The target is a BrnT family toxin, or possibly one domain of it, and the binder is an antibody Fv. The site spans β-strands and the helices and loops around them. Numbering runs sequentially along each chain, without an antibody scheme.

Target: MIIRRIIWLDNVVEKIHKKHGITTTEVEELFQNGPKIRRGPKGNFIRESLYYALGRTNSNRLLFTVFIHKRNSDALIITARQMDSKEKSIYLKL

Starting Fv: VH: QVQLQQSGAELVRPGTSVKVSCKASGYTSINNNIQWIKQRPGQGLEWIGVINIDTGKTDYNANFKGKATLTADKSSSIVYMQLSSLTSDDSAVYFCARMDIYAYDEDDYWGQGTTLTVSS VL: DVVMTQTPLSLPVSLGDQASISCSSSQSDDSDPFGSPFHWYLQKPGQSPKLLIYKISDRESGVPDRFSGSGSGTYFTLKISRVEAEDLGVYFCSQHLDNPVTFGGGTKLEIK

Here is the predicted structure of the unmutated complex.
């Protein structure tokens, strides 16, 4: 998968900082550090491609990120947080 | 705060059409999918379909193709559902909802419901 | 379409009882390793359905911890450890694996 650039909406930046203690810099580091990318949920999502990105920040925080992959290969960030224990277990087996 | 406000109850004759609305207010999510659910009295829940407010794209339950038509006015954040060729089987409460928003790290929201009575 | 089979249809209880509601899905596959899109809703009389549990076991915001969900594969259960008057109504399970979204037939939790 090709990711051209990361797109930030102001409300997402505020949410991940306040709710999860995650900065935009940490998410950008995750994408630079070779994340494991998987297709996300389907169901009621119309023609949008949700994906998970799992990886490390430069300080070795393990992040779980959800993004929309746009037709122009931009990644629009939906949310980001630290992995829980189940997600870490899955990530380490990838 | 996200709210879904639906239009008021409708009493209509068989063979006609009706258009009900669902207005999204306080909307700050990038999840623009609004779903419609039918509930006949004393019965379960049926998913009708989904519309993306931003793009106007739709997907329908096969059982409602030709019956229900979903449209959106992006500028007002209003979604419409038109039901055609009404029969007594169309008498139900109709909900609009934002479901499955856990992938968006957000809470579920349902409208208050619109009661449709099709009476001869 | 994915078929959801919910039992029981009616569950009479006394306040303070434990209650258990079961749901099964006609599909056993979950292609999303990070989300199992099976949910529980409560609908009180005259109200819209409200999400209680998502992804089998995660409580929605504001849902008391006396509600718990469990299960895997095609079978999952909602439990209420001590039923209160505010818990009465109709419970629905749902699947969101694919469109159309489908619901179980409902379980009416009521005072016996």
């Amino acid at each position: 998968m090709i990711i051209r650039r990361i797109i930030w909406l102001d409300n997402v930046v505020e949410k991940i900082h306040k709710k999860h203690g995650i900065t935009t810099t940490e998410v950008e580091e995750l994408f630079q550090n070779g994340p494991k990318i998987r297709r996300g949920p389907k169901g009621n999502f119309i023609r949008e491609s949700l994906y998970y990105a799992l990886g490390r920040t430069n300080s070795n925080r393990l992040l779980f990120t959800v993004f929309i992959h746009k037709r122009n290969s931009d990644a629009l960030i939906i949310t980001a947080r630290q992995m829980d224990s189940k997600e870490k277990s899955i990530y380490l087996k990838l | 705060q996200v709210q879904l406000q639906q239009s008021g109850a409708e009493l209509v004759r068989p063979g006609t059409s009706v258009k009900v609305s669902c207005k999204a207010s306080g909307y700050t999510s990038i999840n623009n999918n609004i779903q419609w659910i039918k509930q006949r009295p004393g019965q379960g829940l049926e998913w009708i379909g989904v519309i993306n407010i931003d793009t106007g794209k739709t997907d329908y339950n096969a059982n409602f193709k030709g019956k229900a038509t979903l449209t959106a006015d992006k500028s007002s954040s209003i979604v419409y559902m038109q039901l055609s060729s009404l029969t007594s089987d169309d008498s139900a409460v109709y909900f609009c909802a934002r479901m499955d928003i856990y992938a968006y790290d957000e809470d579920d929201y349902w409208g208050q419901g619109t009661t449709l009575t099709v009476s001869s | 379409d994915v078929v959801m089979t919910q039992t029981p249809l009616s569950l009479p209880v006394s306040l303070g009882d434990q209650a258990s509601i079961s749901c099964s899905s006609s599909q056993s596959d979950d292609s999303d390793p990070f989300g199992s899109p099976f949910h529980w809703y409560l609908q009180k009389p005259g109200q819209s359905p409200k999400l209680l549990i998502y992804k089998i076991s995660d409580r929605e915001s504001g849902v008391p911890d006396r509600f718990s969900g469990s299960g895997s594969g095609t079978y999952f259960t909602l439990k209420i450890s001590r039923v209160e008057a505010e818990d009465l109504g109709v419970y629905f399970c749902s699947q969101h694996l694919d469109n159309p979204v489908t619901f179980g037939g409902g379980t009416k939790l009521e005072i016996k």

At the outset, VH Ile30 and Tyr104 meet at target Ile78, VH Asp105 pairs with target Lys19, and VL Phe34 lies against a largely hydrophobic patch around target Tyr52. Every structure and every effect on binding described here is computed, not measured. Each candidate is built from and compared with the template, the best design so far. Binder residues and substitutions carry a VH or VL label, and unlabelled residues belong to the target.

## Candidate 1

With VH N33L and VH D100Y, the design scores below the template. VH Leu33 settles against Phe45 and Ile46, which the asparagine only grazed, but VH Tyr100 loses the aspartate's contact with Phe45. VH Asp105 also stops packing against Lys15 and Lys19, and these losses may outweigh the gain.

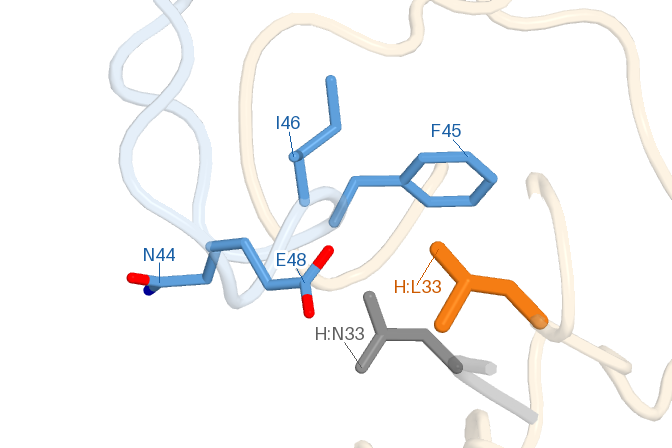
VH N33L beside Phe45 and Ile46, with the old side chain gray, the new one orange and target residues blue. Here and below, any dashes link polar atoms that lie close in one sampled model; the text counts only contacts that most of the models share.

## Candidate 2

VH I30T with VL N99D ranks far worse. The smaller, polar VH Thr30 keeps Ile78 but loses Leu9 and Leu76, probably underfilling this hydrophobic patch. VL Asp99 still hydrogen-bonds to Asn44, but the pose shifts and VH Tyr104 leaves Lys15 and Ile78.

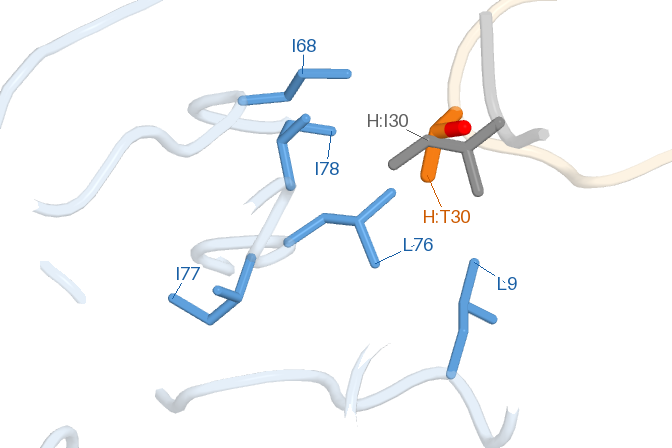
VH I30T near Leu9, Leu76 and Ile78.

## Candidate 3

Combining VH M99K and VH D100Y is predicted to boost binding, and both enter the template. Neither explains the gain directly: VH Lys99 only brushes Asn44, as methionine did, and VH Tyr100 again loses Phe45. The benefit may come from a shifted pose, which brings VH Tyr102 and Ala103 against Pro41 and pairs VL Asp98 with Lys42.

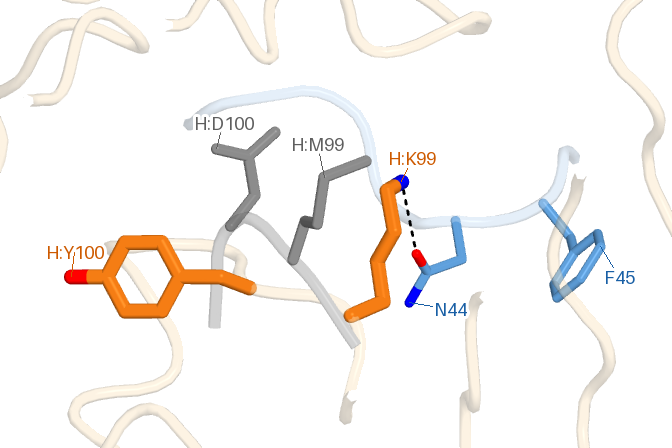
VH M99K and VH D100Y near Asn44 and Phe45.

## Candidate 4

VH N33S plus VH Y104V gives a much poorer predicted binder. VH residue 33 is peripheral before and after. VH Val104 retains Ile78 but loses Leu50 and the backbone hydrogen bond to Lys15 as the pose moves, suggesting that valine is too small to replace the ring.

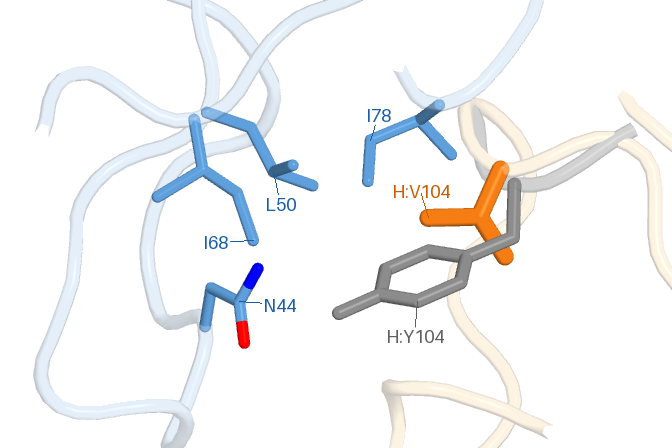
VH Y104V near Leu50 and Ile78.

## Candidate 5

The pair VH K57D and VH Y102P scores above the template and is carried forward. VH Asp57 keeps the lysine's contact with Phe45 and adds a salt bridge to Arg47, so the charge reversal plausibly suits this loop. VH Pro102 gives up the tyrosine's contact with Pro41, and its own contribution is unclear.

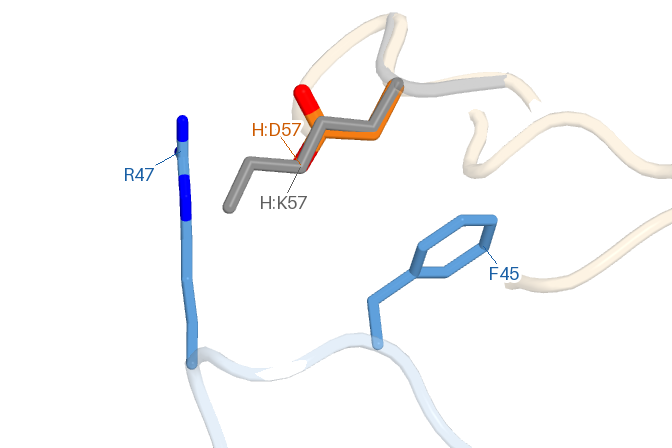
VH K57D near Phe45 and Arg47, with the old binder laid onto the new pose.

## Candidate 6

VH I30T and VH K99L together are predicted to diminish binding. VH Thr30 touches Ile78 as isoleucine did, while VH Leu99 loses a faint contact with Gly43. The pose shifts and VH Asp57 leaves Phe45, but the local contacts offer little explanation.

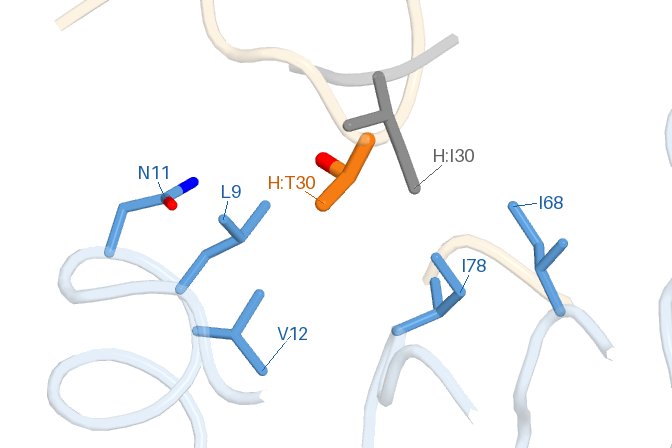
VH I30T near Leu9 and Ile78.

## Candidate 7

Introducing VH I101P and VL I56V makes the design rank far worse. VH Pro101 loses the isoleucine's contact with Asn44, and VL residue 56 has no lasting target contact in either form. A proline next to VH Pro102 may overconstrain CDR-H3, consistent with the altered pose and the departure of VH Ala103 from Pro41.

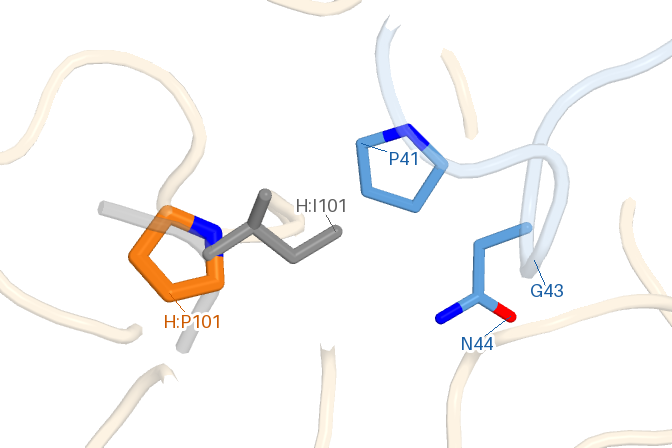
VH I101P near Pro41, Gly43 and Asn44.

## Candidate 8

VH N33L with VH I101D is a better predicted binder and becomes the template. VH Leu33 trades the asparagine's contacts with Asn44 and Phe45 for packing against Ile46 and Arg47. VH Asp101 leaves Asn44 and takes over the Arg47 salt bridge from VH Asp57.

VH Asn31 and Tyr104 also engage Arg47, and VH Asn52 hydrogen-bonds to the Ile46 backbone. Surrounding the arginine with both polar and nonpolar partners probably helps. Since VH N33L also appears in the lower-scoring candidate 1, its value may depend on context.

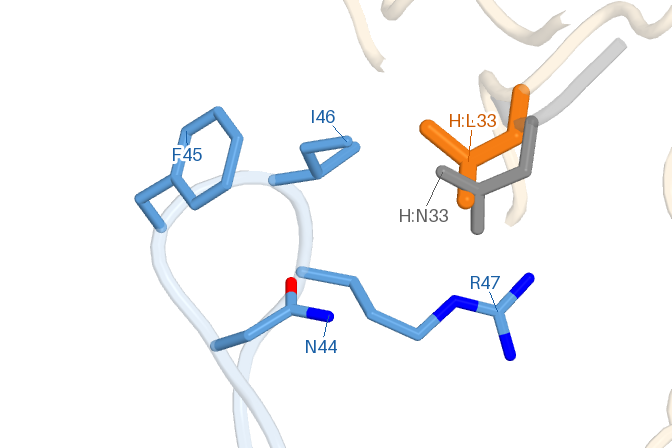
VH N33L near Asn44, Phe45, Ile46 and Arg47.

## Candidate 9

VH K99L plus VL S31E scores far below the template. Neither new side chain holds a target contact, and of the old ones only the lysine grazed Arg47. The pose shifts, separating VH Asn31 from Arg47 and VH Thr28 from Asn11. This repeat decline with VH Leu99 hints at an indirect role for the lysine, though no candidate isolates it.

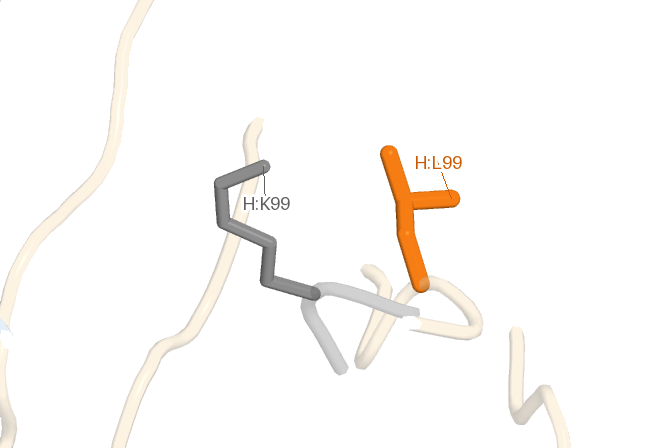
VH K99L with the old binder laid onto the new pose and no target residue close enough to draw.

## Candidate 10

With VH S29N and VL F34P, the design ranks worse. VH residue 29 loses only a marginal contact with Asn11. VL Pro34 keeps Tyr52 and Phe64 but misses Arg38, Leu54, Glu87 and Ile90, and VL Asp32 releases Tyr52. Proline is probably too compact for this broad patch.

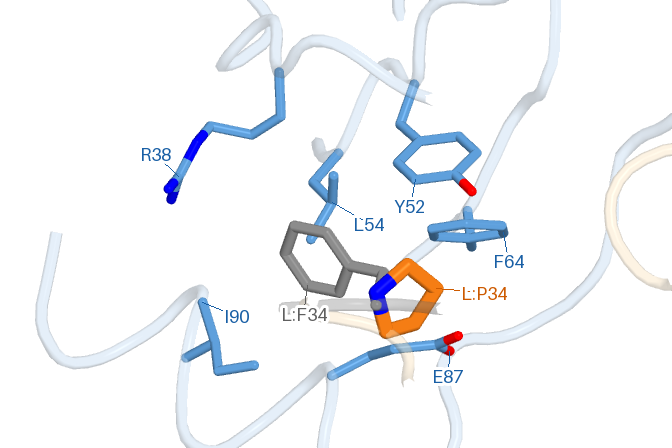
VL F34P among Arg38, Tyr52, Leu54, Phe64, Glu87 and Ile90.

## Candidate 11

VH S29I and VH Y104R are predicted to diminish binding sharply. VH Ile29 skims Asn11, much as serine did. In a shifted pose, VH Arg104 loses the tyrosine's contacts with Lys15, Arg47, Leu50 and Ile78. A positive charge may be unwelcome among these basic and hydrophobic residues.

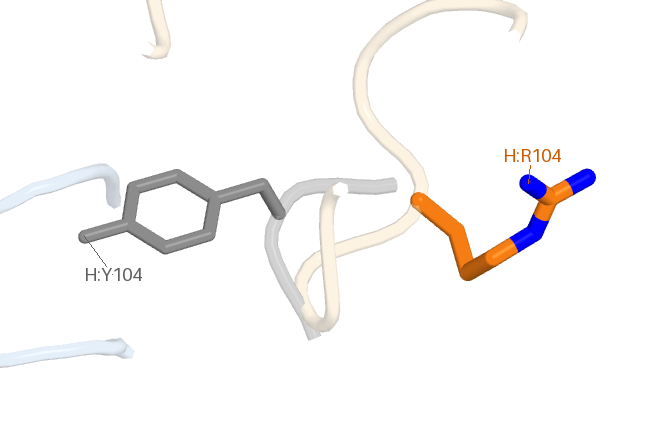
VH Y104R with the old binder laid onto the new pose and no target residue close enough to draw.

## Candidate 12

A far poorer predicted binder results from VH D101I with VH Y104K. VH Ile101 exchanges the Arg47 salt bridge for contact with Leu50, and VH Lys104 abandons the tyrosine's site to pair with Asp84. The new pairing apparently cannot compensate for a shifted pose in which VH Asn31 and Leu33 also lose Arg47.

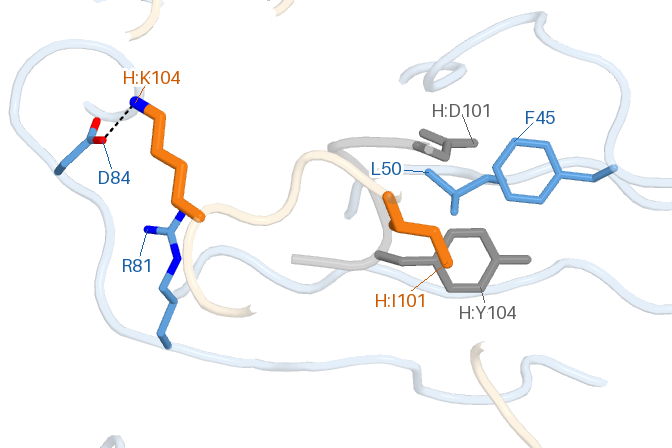
VH D101I and VH Y104K near Leu50 and Asp84, with the old binder laid onto the new pose.

## Candidate 13

VH I30R with VH T58R scores about level with the template, which stays in place. VH Arg30 loses Leu9 but lies along Ile68, Leu76 and Ile78 and forms a salt bridge with Glu48. VH residue 58 remains marginal. The gains may be offset by the positive charge of nearby Lys70 and by VH Asn31 and Tyr104 losing Arg47.

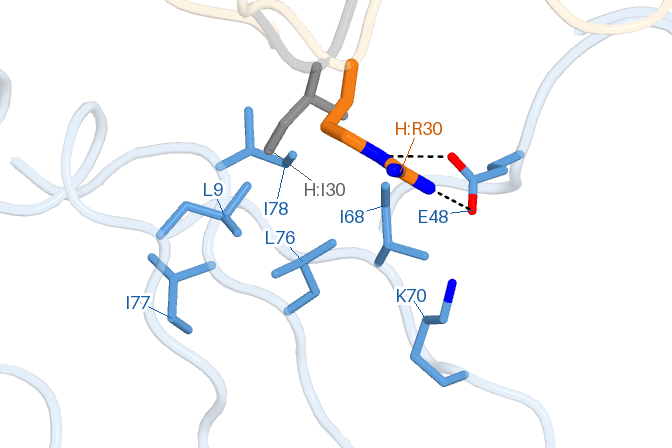
VH I30R near Glu48, Ile68, Lys70, Leu76 and Ile78.

## Candidate 14

Pairing VH Y104R with VL S57M ranks far worse. VL residue 57 stays without a stable target contact. VH Arg104 here keeps Lys15, Leu50 and Ile78, yet loses Arg47, as do VH Asn31 and Leu33 when the pose shifts. Reaching the hydrophobic residues thus seems insufficient, and the tyrosine may also help position Arg47.

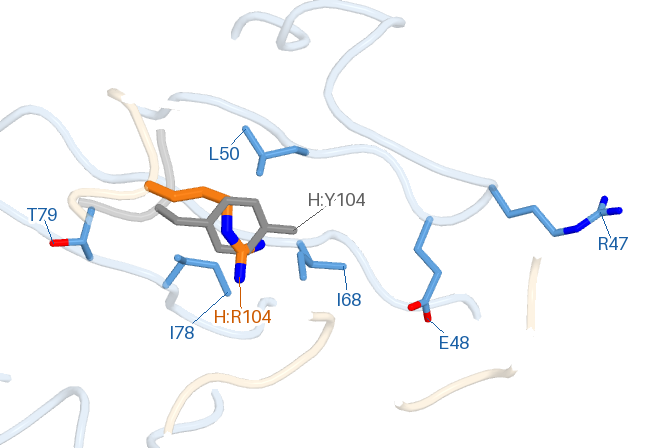
VH Y104R near Arg47, Leu50 and Ile78.

## Candidate 15

VH D101G and VH Y104R score far below the template. Glycine removes the salt bridge from VH residue 101 to Arg47, and VH Arg104 finds no consistent partner. VH Asp57 pairs with Arg47 in the altered pose, but this apparently cannot replace the contacts lost by VH Asn31, Leu33 and Asn52.

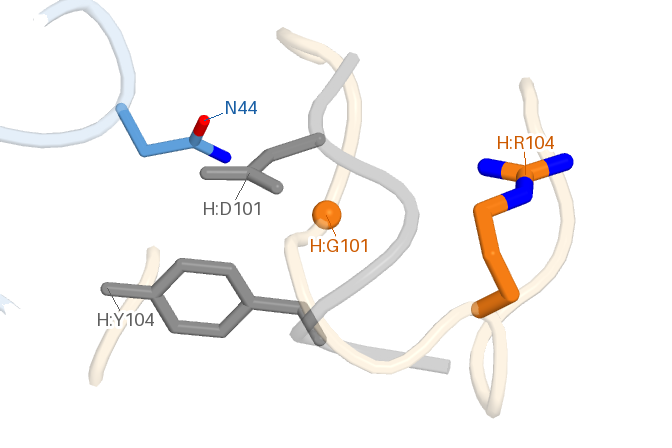
VH D101G and VH Y104R near Asn44, with the old binder laid onto the new pose.

## Final design

Candidate 8 is the best overall, ranking far better than the start with a confidently predicted interface. It carries VH N33L, K57D, M99K, D100Y, I101D and Y102P, while VL is unchanged.

Final Fv: VH: QVQLQQSGAELVRPGTSVKVSCKASGYTSINNLIQWIKQRPGQGLEWIGVINIDTGDTDYNANFKGKATLTADKSSSIVYMQLSSLTSDDSAVYFCARKYDPAYDEDDYWGQGTTLTVSS VL: DVVMTQTPLSLPVSLGDQASISCSSSQSDDSDPFGSPFHWYLQKPGQSPKLLIYKISDRESGVPDRFSGSGSGTYFTLKISRVEAEDLGVYFCSQHLDNPVTFGGGTKLEIK

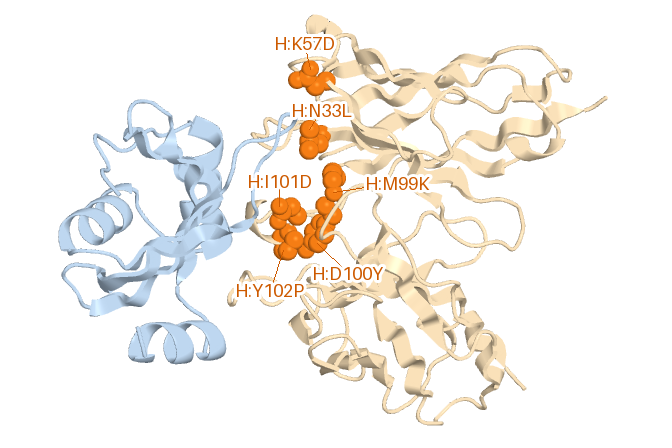
The final complex, with the target pale blue, the binder pale orange and side chains that differ from the start as orange spheres.

Because substitutions come in pairs, the preferences at single positions are inferences. The predictions favor a binder that surrounds Arg47 with an acid at VH 101, a hydrogen-bonding side chain at VH 31 and a leucine at VH 33, which also covers Ile46. They most consistently favor tyrosine at VH 104, against Arg47, Leu50 and Ile78: every candidate with valine, lysine or arginine there ranks far worse.

A large aromatic residue suits VL 34, over Tyr52, Leu54 and Phe64. VH 30 appears to need enough nonpolar surface beside Ile78, which isoleucine or the stem of arginine can supply. VH Asp105, engaging Lys19, His20 and Thr79, also contributes to the modelled interface but is never varied.

The predictions argue against threonine at VH 30, leucine in place of VH Lys99, proline at VH 101 or VL 34, and new salt bridges gained at the expense of the contacts around Arg47.